# Designing a nanobody against a DUF4404 family protein

The target, a DUF4404 family protein from a Betaproteobacteria bacterium, or possibly one domain of it: MSEPQNSASTGSERKVDLREVERLVTAIEDDLAKVRSGSADVQALRDEVDSLKQLLDSGATTHEPVHDRLRSLHGLLDTLVDDAIQGARYVAEIGRMLGM

The starting nanobody: QVQLVESGGGLVQAGGSLRLSCAASGFTSPPLLMRWYRQAPGKEREWVAAISAIDGRTYYADSVKGRFTISRDNAKNTVYLQMNSLKPEDTAVYYCNVIALGGGGHGVNYWGQGTQVTVSA

The predicted pose of the binder on its target:
């Protein structure tokens, strides 16, 4: 399902696999459904995930807006302290997607 | 180095208004989320309001909805908290907080020193 990507010829920004992003969004949403905390961090994370989901559902989106949202999500997850959310896993996954 | 400096606190009568400012400087990457917290004597610090640096969405604690408004001025790297219809229970030290990417691309919380707000009956 993933497309092979050769890095031998260019330094251009890596194209994000939108199907992987959709799976990430679903996984984070499932974790968020288990959290009962109303903390600002959880509310902001939920809305960033919702915004990314809406962006993907629009169908007409270029990859740059998706990259920007993934960076925001990465930063928020990296500062998260809620044990019910698999933050470290998602941070690693997003880092790979962004070539970090 | 990153600095957050709050200002605008003071003494005000119940029903009055104050506007807090948080001047941010020294960031090497754009902020992601900017927030206000407060801490009353003898209580744990609590979240008050937040604004996304990406799309400008705002979030409020239930205790302040309809009375407080968070906003930002991107040109000045400043976050504001407009506080209306103040109550004595709003008395607290108010802290600015920013989540941004630090060195190495990791998310980091940055905190200001706080500004005192006192609301008299």

The site is almost entirely helical, spanning target residues Ala40 to Gln54 and Arg69 to Leu80, with Met100 in a loop. Numbering runs sequentially along each chain, without an antibody scheme. Every structure and every gain, loss or tie below is computed rather than measured.

All substitutions are in the binder, mainly its three binding loops, CDR1 to CDR3. Each mutant is compared with the working design, the best so far.

## 1. What does Asp55Ser do in CDR2?

Prediction: The mutant is expected to be a stronger binder, and it becomes the working design.

The starting nanobody has no reliable modelled pose. The mutant has one, with Ser55 grazing target Asp47. So light a contact suggests that the gain comes from removing a negative charge near another.

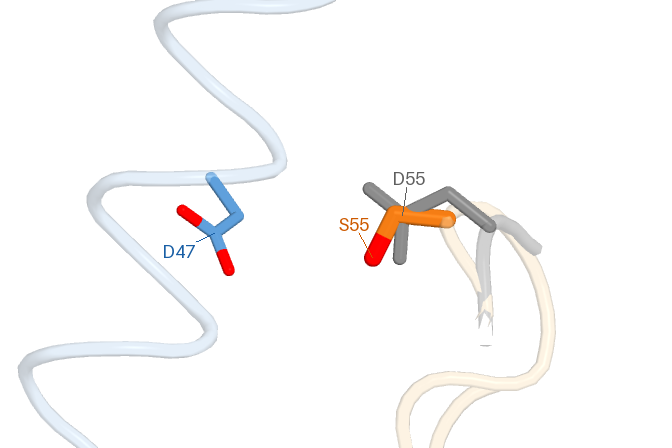
Asp55Ser beside Asp47, with the old binder overlaid on the new pose, the old side chain gray, the new one orange and target residues blue. Each close-up shows one of several predicted models, with close polar atoms joined by dashes; the text goes by what most predictions agree on, which may be fewer bonds.

## 2. How does Leu33Tyr fare in CDR1?

Prediction: Computed binding is greatly reduced, so Leu33 stays.

Leucine packs against target Ala44 and Leu76, bridging the two helical stretches. With tyrosine, no dependable pose emerges. A longer, polar-tipped side chain may be hard to accommodate in this version of the interface.

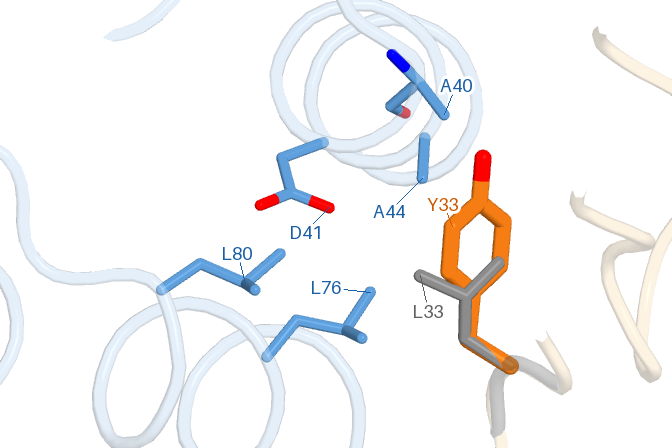
Leu33Tyr overlaid on the earlier pose, near target Ala44, Leu76 and Leu80.

## 3. What follows from Gly104Leu and Gly107Asn in CDR3?

Prediction: The pair is far inferior by the score and is dropped.

Gly104 brushes target Met100, while the Gly107 backbone hydrogen-bonds to target Asp78. The mutant cannot be placed with confidence. Glycine permits close approaches and unusual backbone angles, which either replacement could disturb.

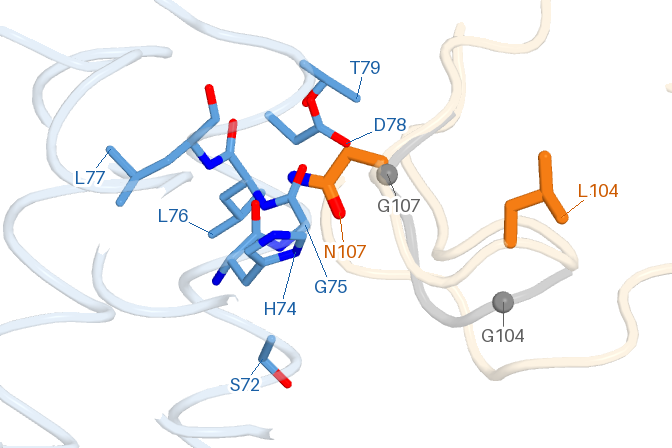
Gly104Leu and Gly107Asn overlaid on the earlier pose, near target His74, Asp78 and Thr79.

## 4. What about Ile99Leu with His106Gly, also in CDR3?

Prediction: This mutant is expected to be a much weaker binder, and neither change is kept.

Ile99 rests on target Leu76, Thr79 and Leu80, and His106 lightly meets target His74 and Asp78. The mutant's pose is uncertain. Leucine's different branching may spoil the packing, or another glycine may loosen the loop; the pair cannot separate these possibilities.

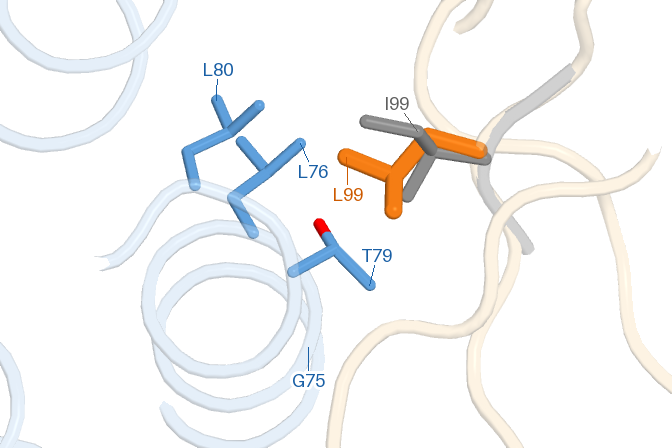
Ile99Leu overlaid on the earlier pose, beside target Leu76, Thr79 and Leu80.

## 5. Where do Gly104Ser and Gly105Ala take CDR3?

Prediction: Modelled binding is essentially unchanged, and the working design stands.

Ser104 skims target Met100, as glycine does. Ala105 turns faint contacts with target His74 and Met100 into packing on Arg71 and Met100, plus a backbone hydrogen bond to His74. Binder Leu101 also gains packing on Arg71. More contacts need not mean a better design.

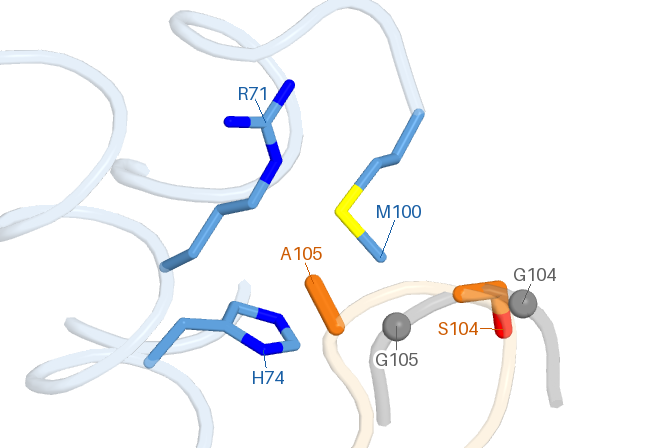
Gly104Ser and Gly105Ala with target Arg71, His74 and Met100.

## 6. What is the effect of Arg57Ser in CDR2?

Prediction: The two designs are about level by the score, so Arg57 remains.

Arginine packs against target Asp47 and forms a salt bridge with it, whereas serine hardly reaches it. The bridge appears dispensable, perhaps because pairing the charges only just repays the cost of stripping away their water.

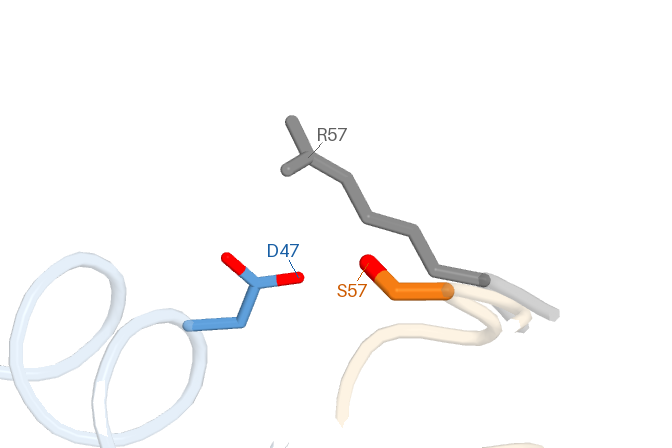
Arg57Ser beside target Asp47.

## 7. How does CDR2 respond to Ala50Ser?

Prediction: Little changes in predicted binding, and the substitution is not adopted.

Both small side chains make only glancing contact with target Ala40, so the hydroxyl seems to add little. Elsewhere, binder Ile54 gains packing on target Arg69 and binder Leu101 on target Arg71, without a clear benefit.

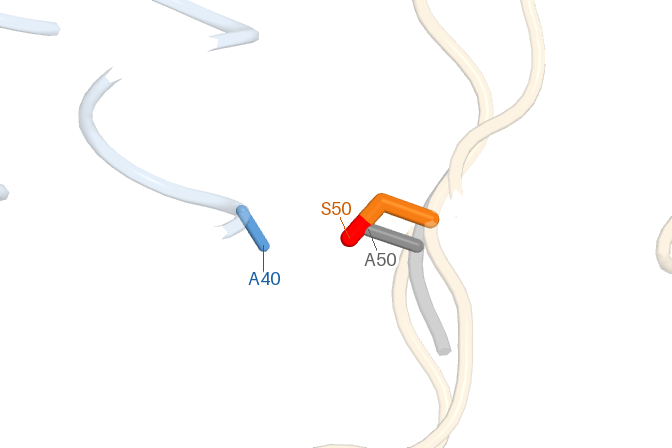
Ala50Ser beside target Ala40.

## 8. What comes of Leu32Gln in CDR1 with Arg57Ile in CDR2?

Prediction: A much weaker binder is expected, and both substitutions are discarded.

Leu32 lies against target Ser72, Gly75 and Leu76, and Arg57 pairs with target Asp47. The mutant has no trustworthy pose. Because serine is tolerated at 57, suspicion falls on putting polar glutamine against a largely nonpolar patch, though isoleucine could cause trouble of its own.

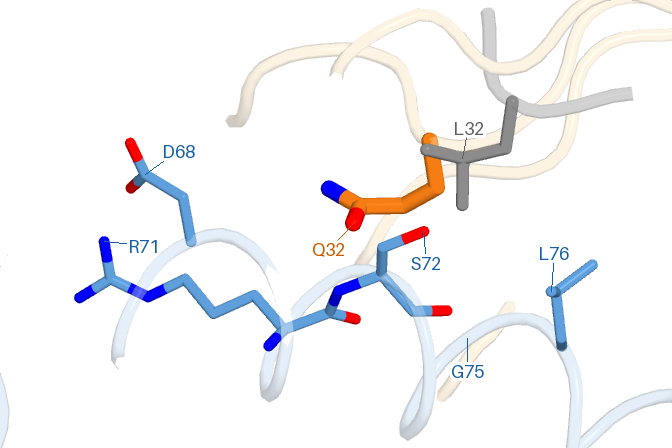
Leu32Gln with target Ser72, Gly75 and Leu76.

## 9. What happens with Ser55Gly in CDR2?

Prediction: Computed binding is about the same, and Ser55 is retained.

Serine's slight contact with target Asp47 disappears, and glycine makes no lasting target contact. This supports the idea that the first mutant benefits mainly from losing aspartate.

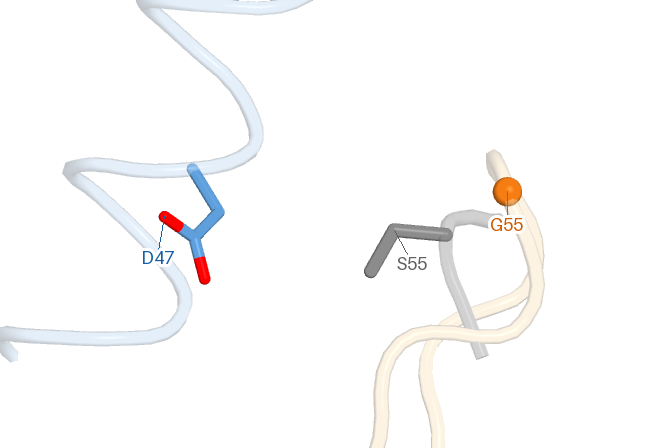
Ser55Gly beside target Asp47.

## 10. How do Tyr59Trp in CDR2 and Gly105Ala in CDR3 combine?

Prediction: Modelled binding is improved, and both substitutions enter the working design.

Tyr59 packs on target Gln43 and hydrogen-bonds to Asp47. Tryptophan gives up that bond but spreads its larger ring across Gln43, Ala44 and Asp47, while binder Ser52 gains a hydrogen bond to Asp47.

Ala105 replaces glycine's light contacts with packing on target Arg71, His74 and Met100 and a backbone hydrogen bond to His74. Its neutral showing alongside Gly104Ser points toward tryptophan as the source of the gain, but neither substitution is tested alone.

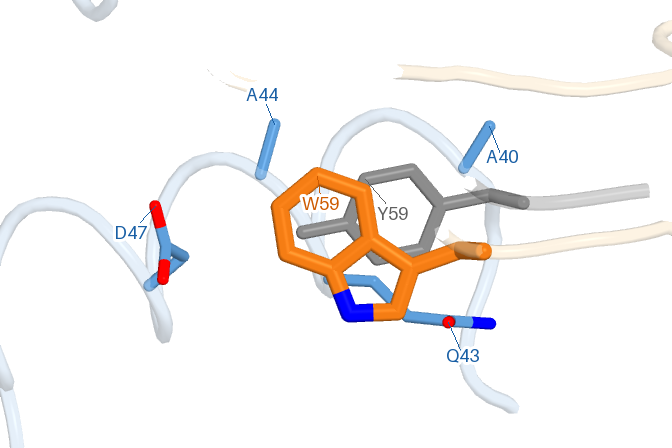
Tyr59Trp with target Gln43, Ala44 and Asp47.

## 11. What do Leu32Tyr in CDR1 and Arg57Lys in CDR2 bring?

Prediction: The mutant is far inferior by the score and is set aside.

Leu32 covers target Ser72, Gly75 and Leu76, and Arg57 forms its salt bridge with target Asp47. No convincing pose survives the change. Lysine keeps the positive charge, making tyrosine's bulk the likelier problem, although both Leu32 mutants also alter position 57.

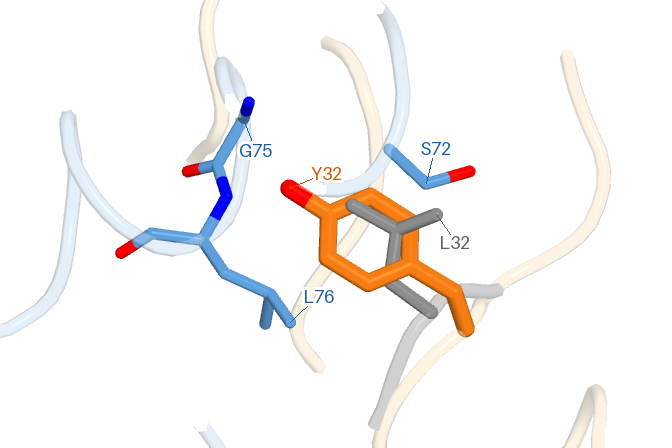
Leu32Tyr overlaid on the earlier pose, near target Ser72, Gly75 and Leu76.

## 12. How does Leu33Tyr fare in the current working design?

Prediction: Computed binding is again sharply reduced, and leucine stays.

Leu33 still packs on target Ala44 and Leu76, and the tyrosine mutant again lacks a credible pose. Trp59 and Ala105 are apparently not enough to offset this CDR1 change.

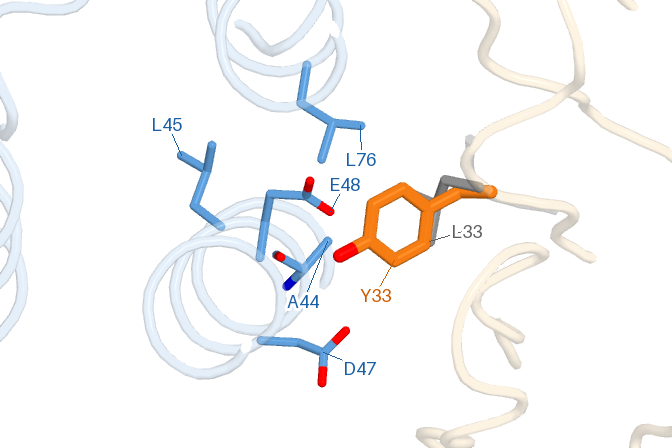
Leu33Tyr overlaid on the earlier pose, near target Ala44, Asp47, Glu48 and Leu76.

## 13. What does Asn109His do in CDR3?

Prediction: The mutant is expected to be a weaker binder, so Asn109 is kept.

Asparagine only brushes target Thr79, while the histidine ring packs against it. The added contact does not explain the loss.

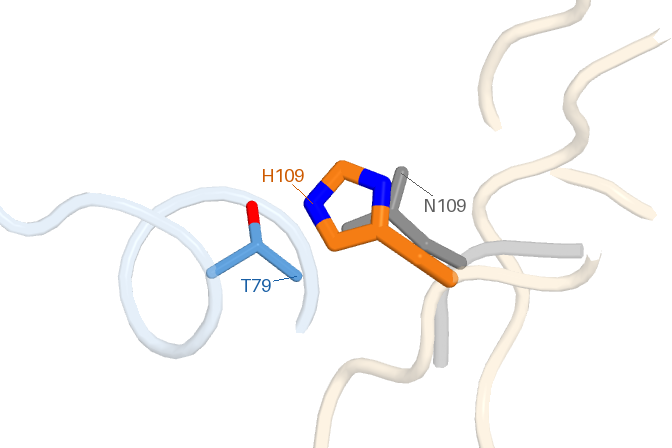
Asn109His beside target Thr79.

## 14. What is the result of Ile54Tyr in CDR2?

Prediction: This mutant is far superior by the score and becomes the working design.

Isoleucine lightly touches target Asp47, Glu48, Ser51 and Arg69. Tyrosine packs firmly on Ser51 and Arg69. An aromatic ring plausibly suits this polar surface because it offers a broad face to arginine's flat, charged end, while its hydroxyl is comfortable in water.

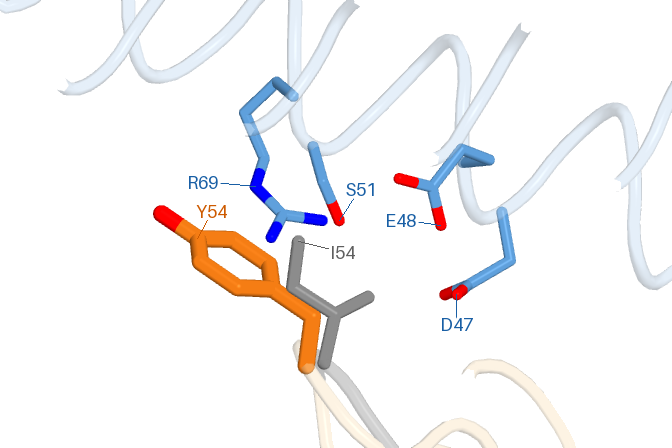
Ile54Tyr with target Asp47, Glu48, Ser51 and Arg69.

## 15. And Tyr54Gln at the same position?

Prediction: Modelled binding is reduced, and Tyr54 remains.

Glutamine keeps the packing on target Arg69 but loses that on Ser51. With both isoleucine and glutamine behind tyrosine, the ring's breadth seems to matter more than hydrophobicity or polarity alone.

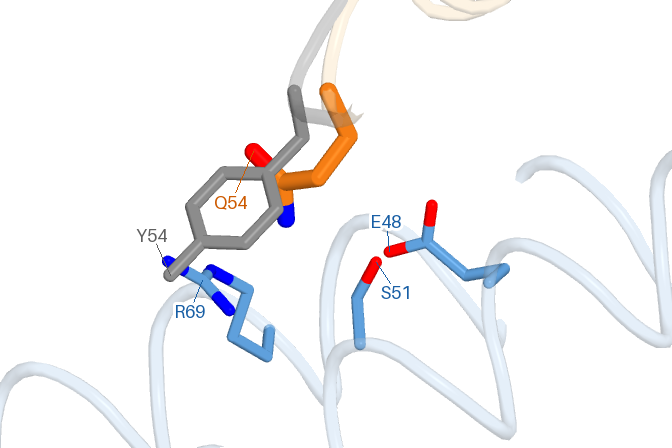
Tyr54Gln with target Glu48, Ser51 and Arg69.

## 16. How does CDR3 take Gly104Asn?

Prediction: There is no appreciable change in predicted binding, so Gly104 stays.

Either residue just grazes target His74 and Met100, although binder Ala105 gains a backbone-to-backbone hydrogen bond with target Gly75. Position 104 appears to accept small, neutral polar residues without rewarding them.

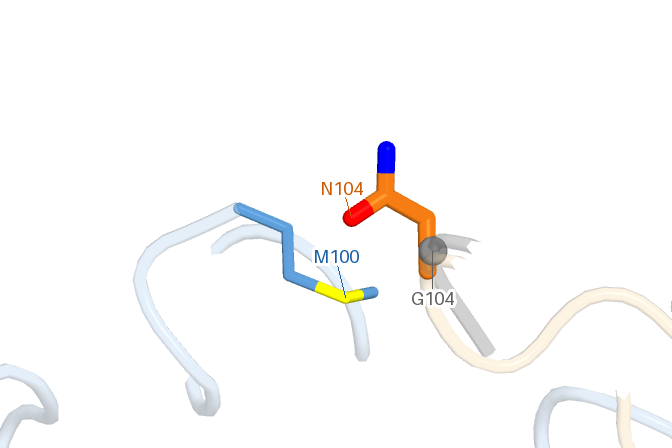
Gly104Asn beside target Met100.

## 17. What follows from Leu101Phe and Gly104Val in CDR3?

Prediction: The pair is expected to give a far weaker binder and is not carried forward.

Leu101 packs on target Arg71, and Gly104 lies lightly against target His74 and Met100. The mutant's placement is unreliable. Phenylalanine may crowd the interface, or branched valine may restrict the loop, and either could account for the result.

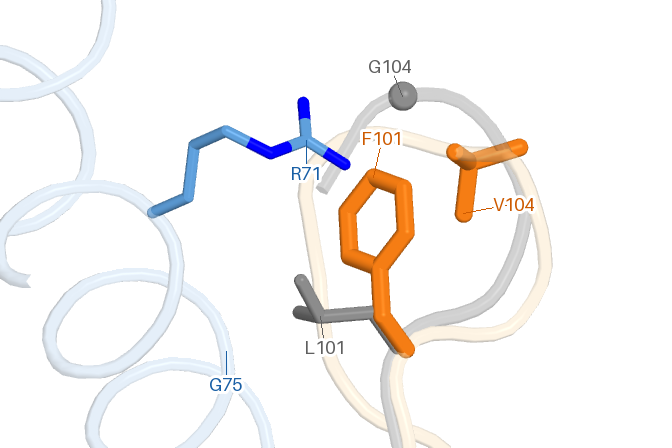
Leu101Phe and Gly104Val overlaid on the earlier pose, near target Arg71 and Gly75.

## 18. What does Leu33Tyr do with Tyr54 present?

Prediction: This time computed binding is roughly unchanged, and the working design keeps Leu33.

Tyr33 preserves leucine's packing on target Ala44 and Leu76 and adds packing on Asp47. It also hydrogen-bonds to Asp47, Glu48 and the backbone of Ala44 and Glu48. In exchange, binder Leu32 loses its packing on target Gly75 and Leu76, and binder Trp59 on target Ala44.

Only Tyr54 distinguishes this mutant from the twelfth, so it may anchor the complex enough to allow the rearrangement. A substitution's effect depends on the sequence around it.

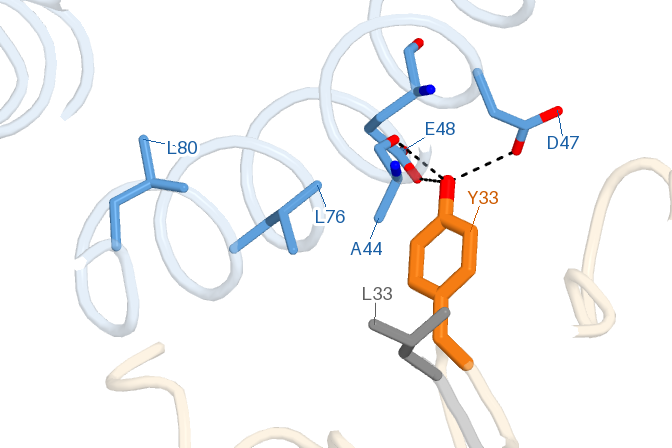
Leu33Tyr with target Ala44, Asp47, Glu48 and Leu76.

## 19. What comes of Ser52Asp in CDR2 with Gly104Asp in CDR3?

Prediction: Modelled binding is greatly reduced, and neither substitution is kept.

Ser52 hydrogen-bonds to target Asp47, while Gly104 skims target His74 and Met100. The mutant yields no secure pose. Replacing a hydrogen-bond partner of Asp47 with a like charge probably causes repulsion, echoing Asp55, but Asp104 may contribute too.

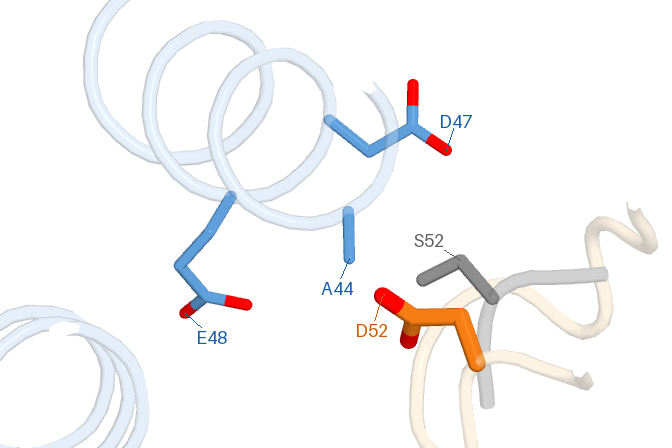
Ser52Asp with target Ala44, Asp47 and Glu48.

## What does this target want from a binder?

The best design overall is the fourteenth mutant, carrying Ile54Tyr, Asp55Ser, Tyr59Trp and Gly105Ala. It is far superior to the start by the score, and its interface is predicted with confidence.

Its sequence: QVQLVESGGGLVQAGGSLRLSCAASGFTSPPLLMRWYRQAPGKEREWVAAISAYSGRTWYADSVKGRFTISRDNAKNTVYLQMNSLKPEDTAVYYCNVIALGGGAHGVNYWGQGTQVTVSA

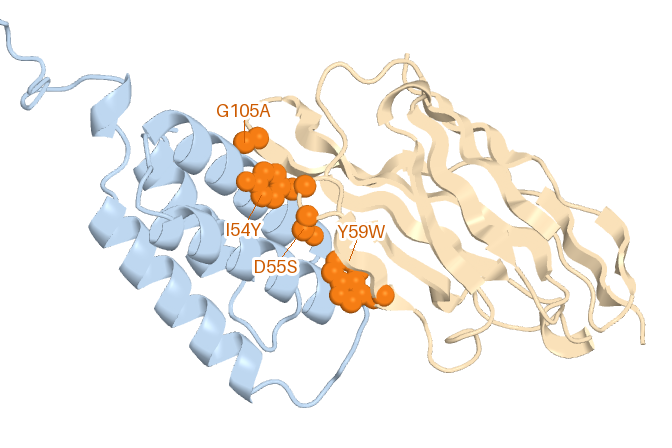
The final complex, with the target pale blue, the binder pale orange and the side chains that differ from the start as orange spheres.

The predictions favor an aliphatic center, with binder Leu32, Leu33 and Ile99 gathered around target Leu76. Beside it, they favor aromatic rings in CDR2: Tyr54 on target Ser51 and Arg69, the clearest single gain, and Trp59 across target Gln43, Ala44 and Asp47.

Target Asp47 is best met by neutral or positive partners. Binder Ser52 and Ser55 hydrogen-bond to it in the final model and Arg57 forms a salt bridge, though the last two positions each tolerate a smaller residue in earlier designs. Binder Arg35 pairs with target Asp41 and framework Trp47 packs on target Ala40, but neither is varied.

In CDR3, the predictions favor small residues at 104, 105 and 107. Binder Leu101 and Ala105 pack on target Arg71, Ala105 also meets His74 and Met100, His106 hydrogen-bonds to target Asp78, and the Gly107 backbone bonds to Asp78 and Thr79.

They disfavor negative charge near target Asp47 and histidine at binder position 109, while tyrosine at 33 is neutral at best. On the less certain evidence of paired substitutions, they also argue against replacing binder Leu32 or Ile99, or adding hydrophobic bulk to the glycine-rich part of CDR3.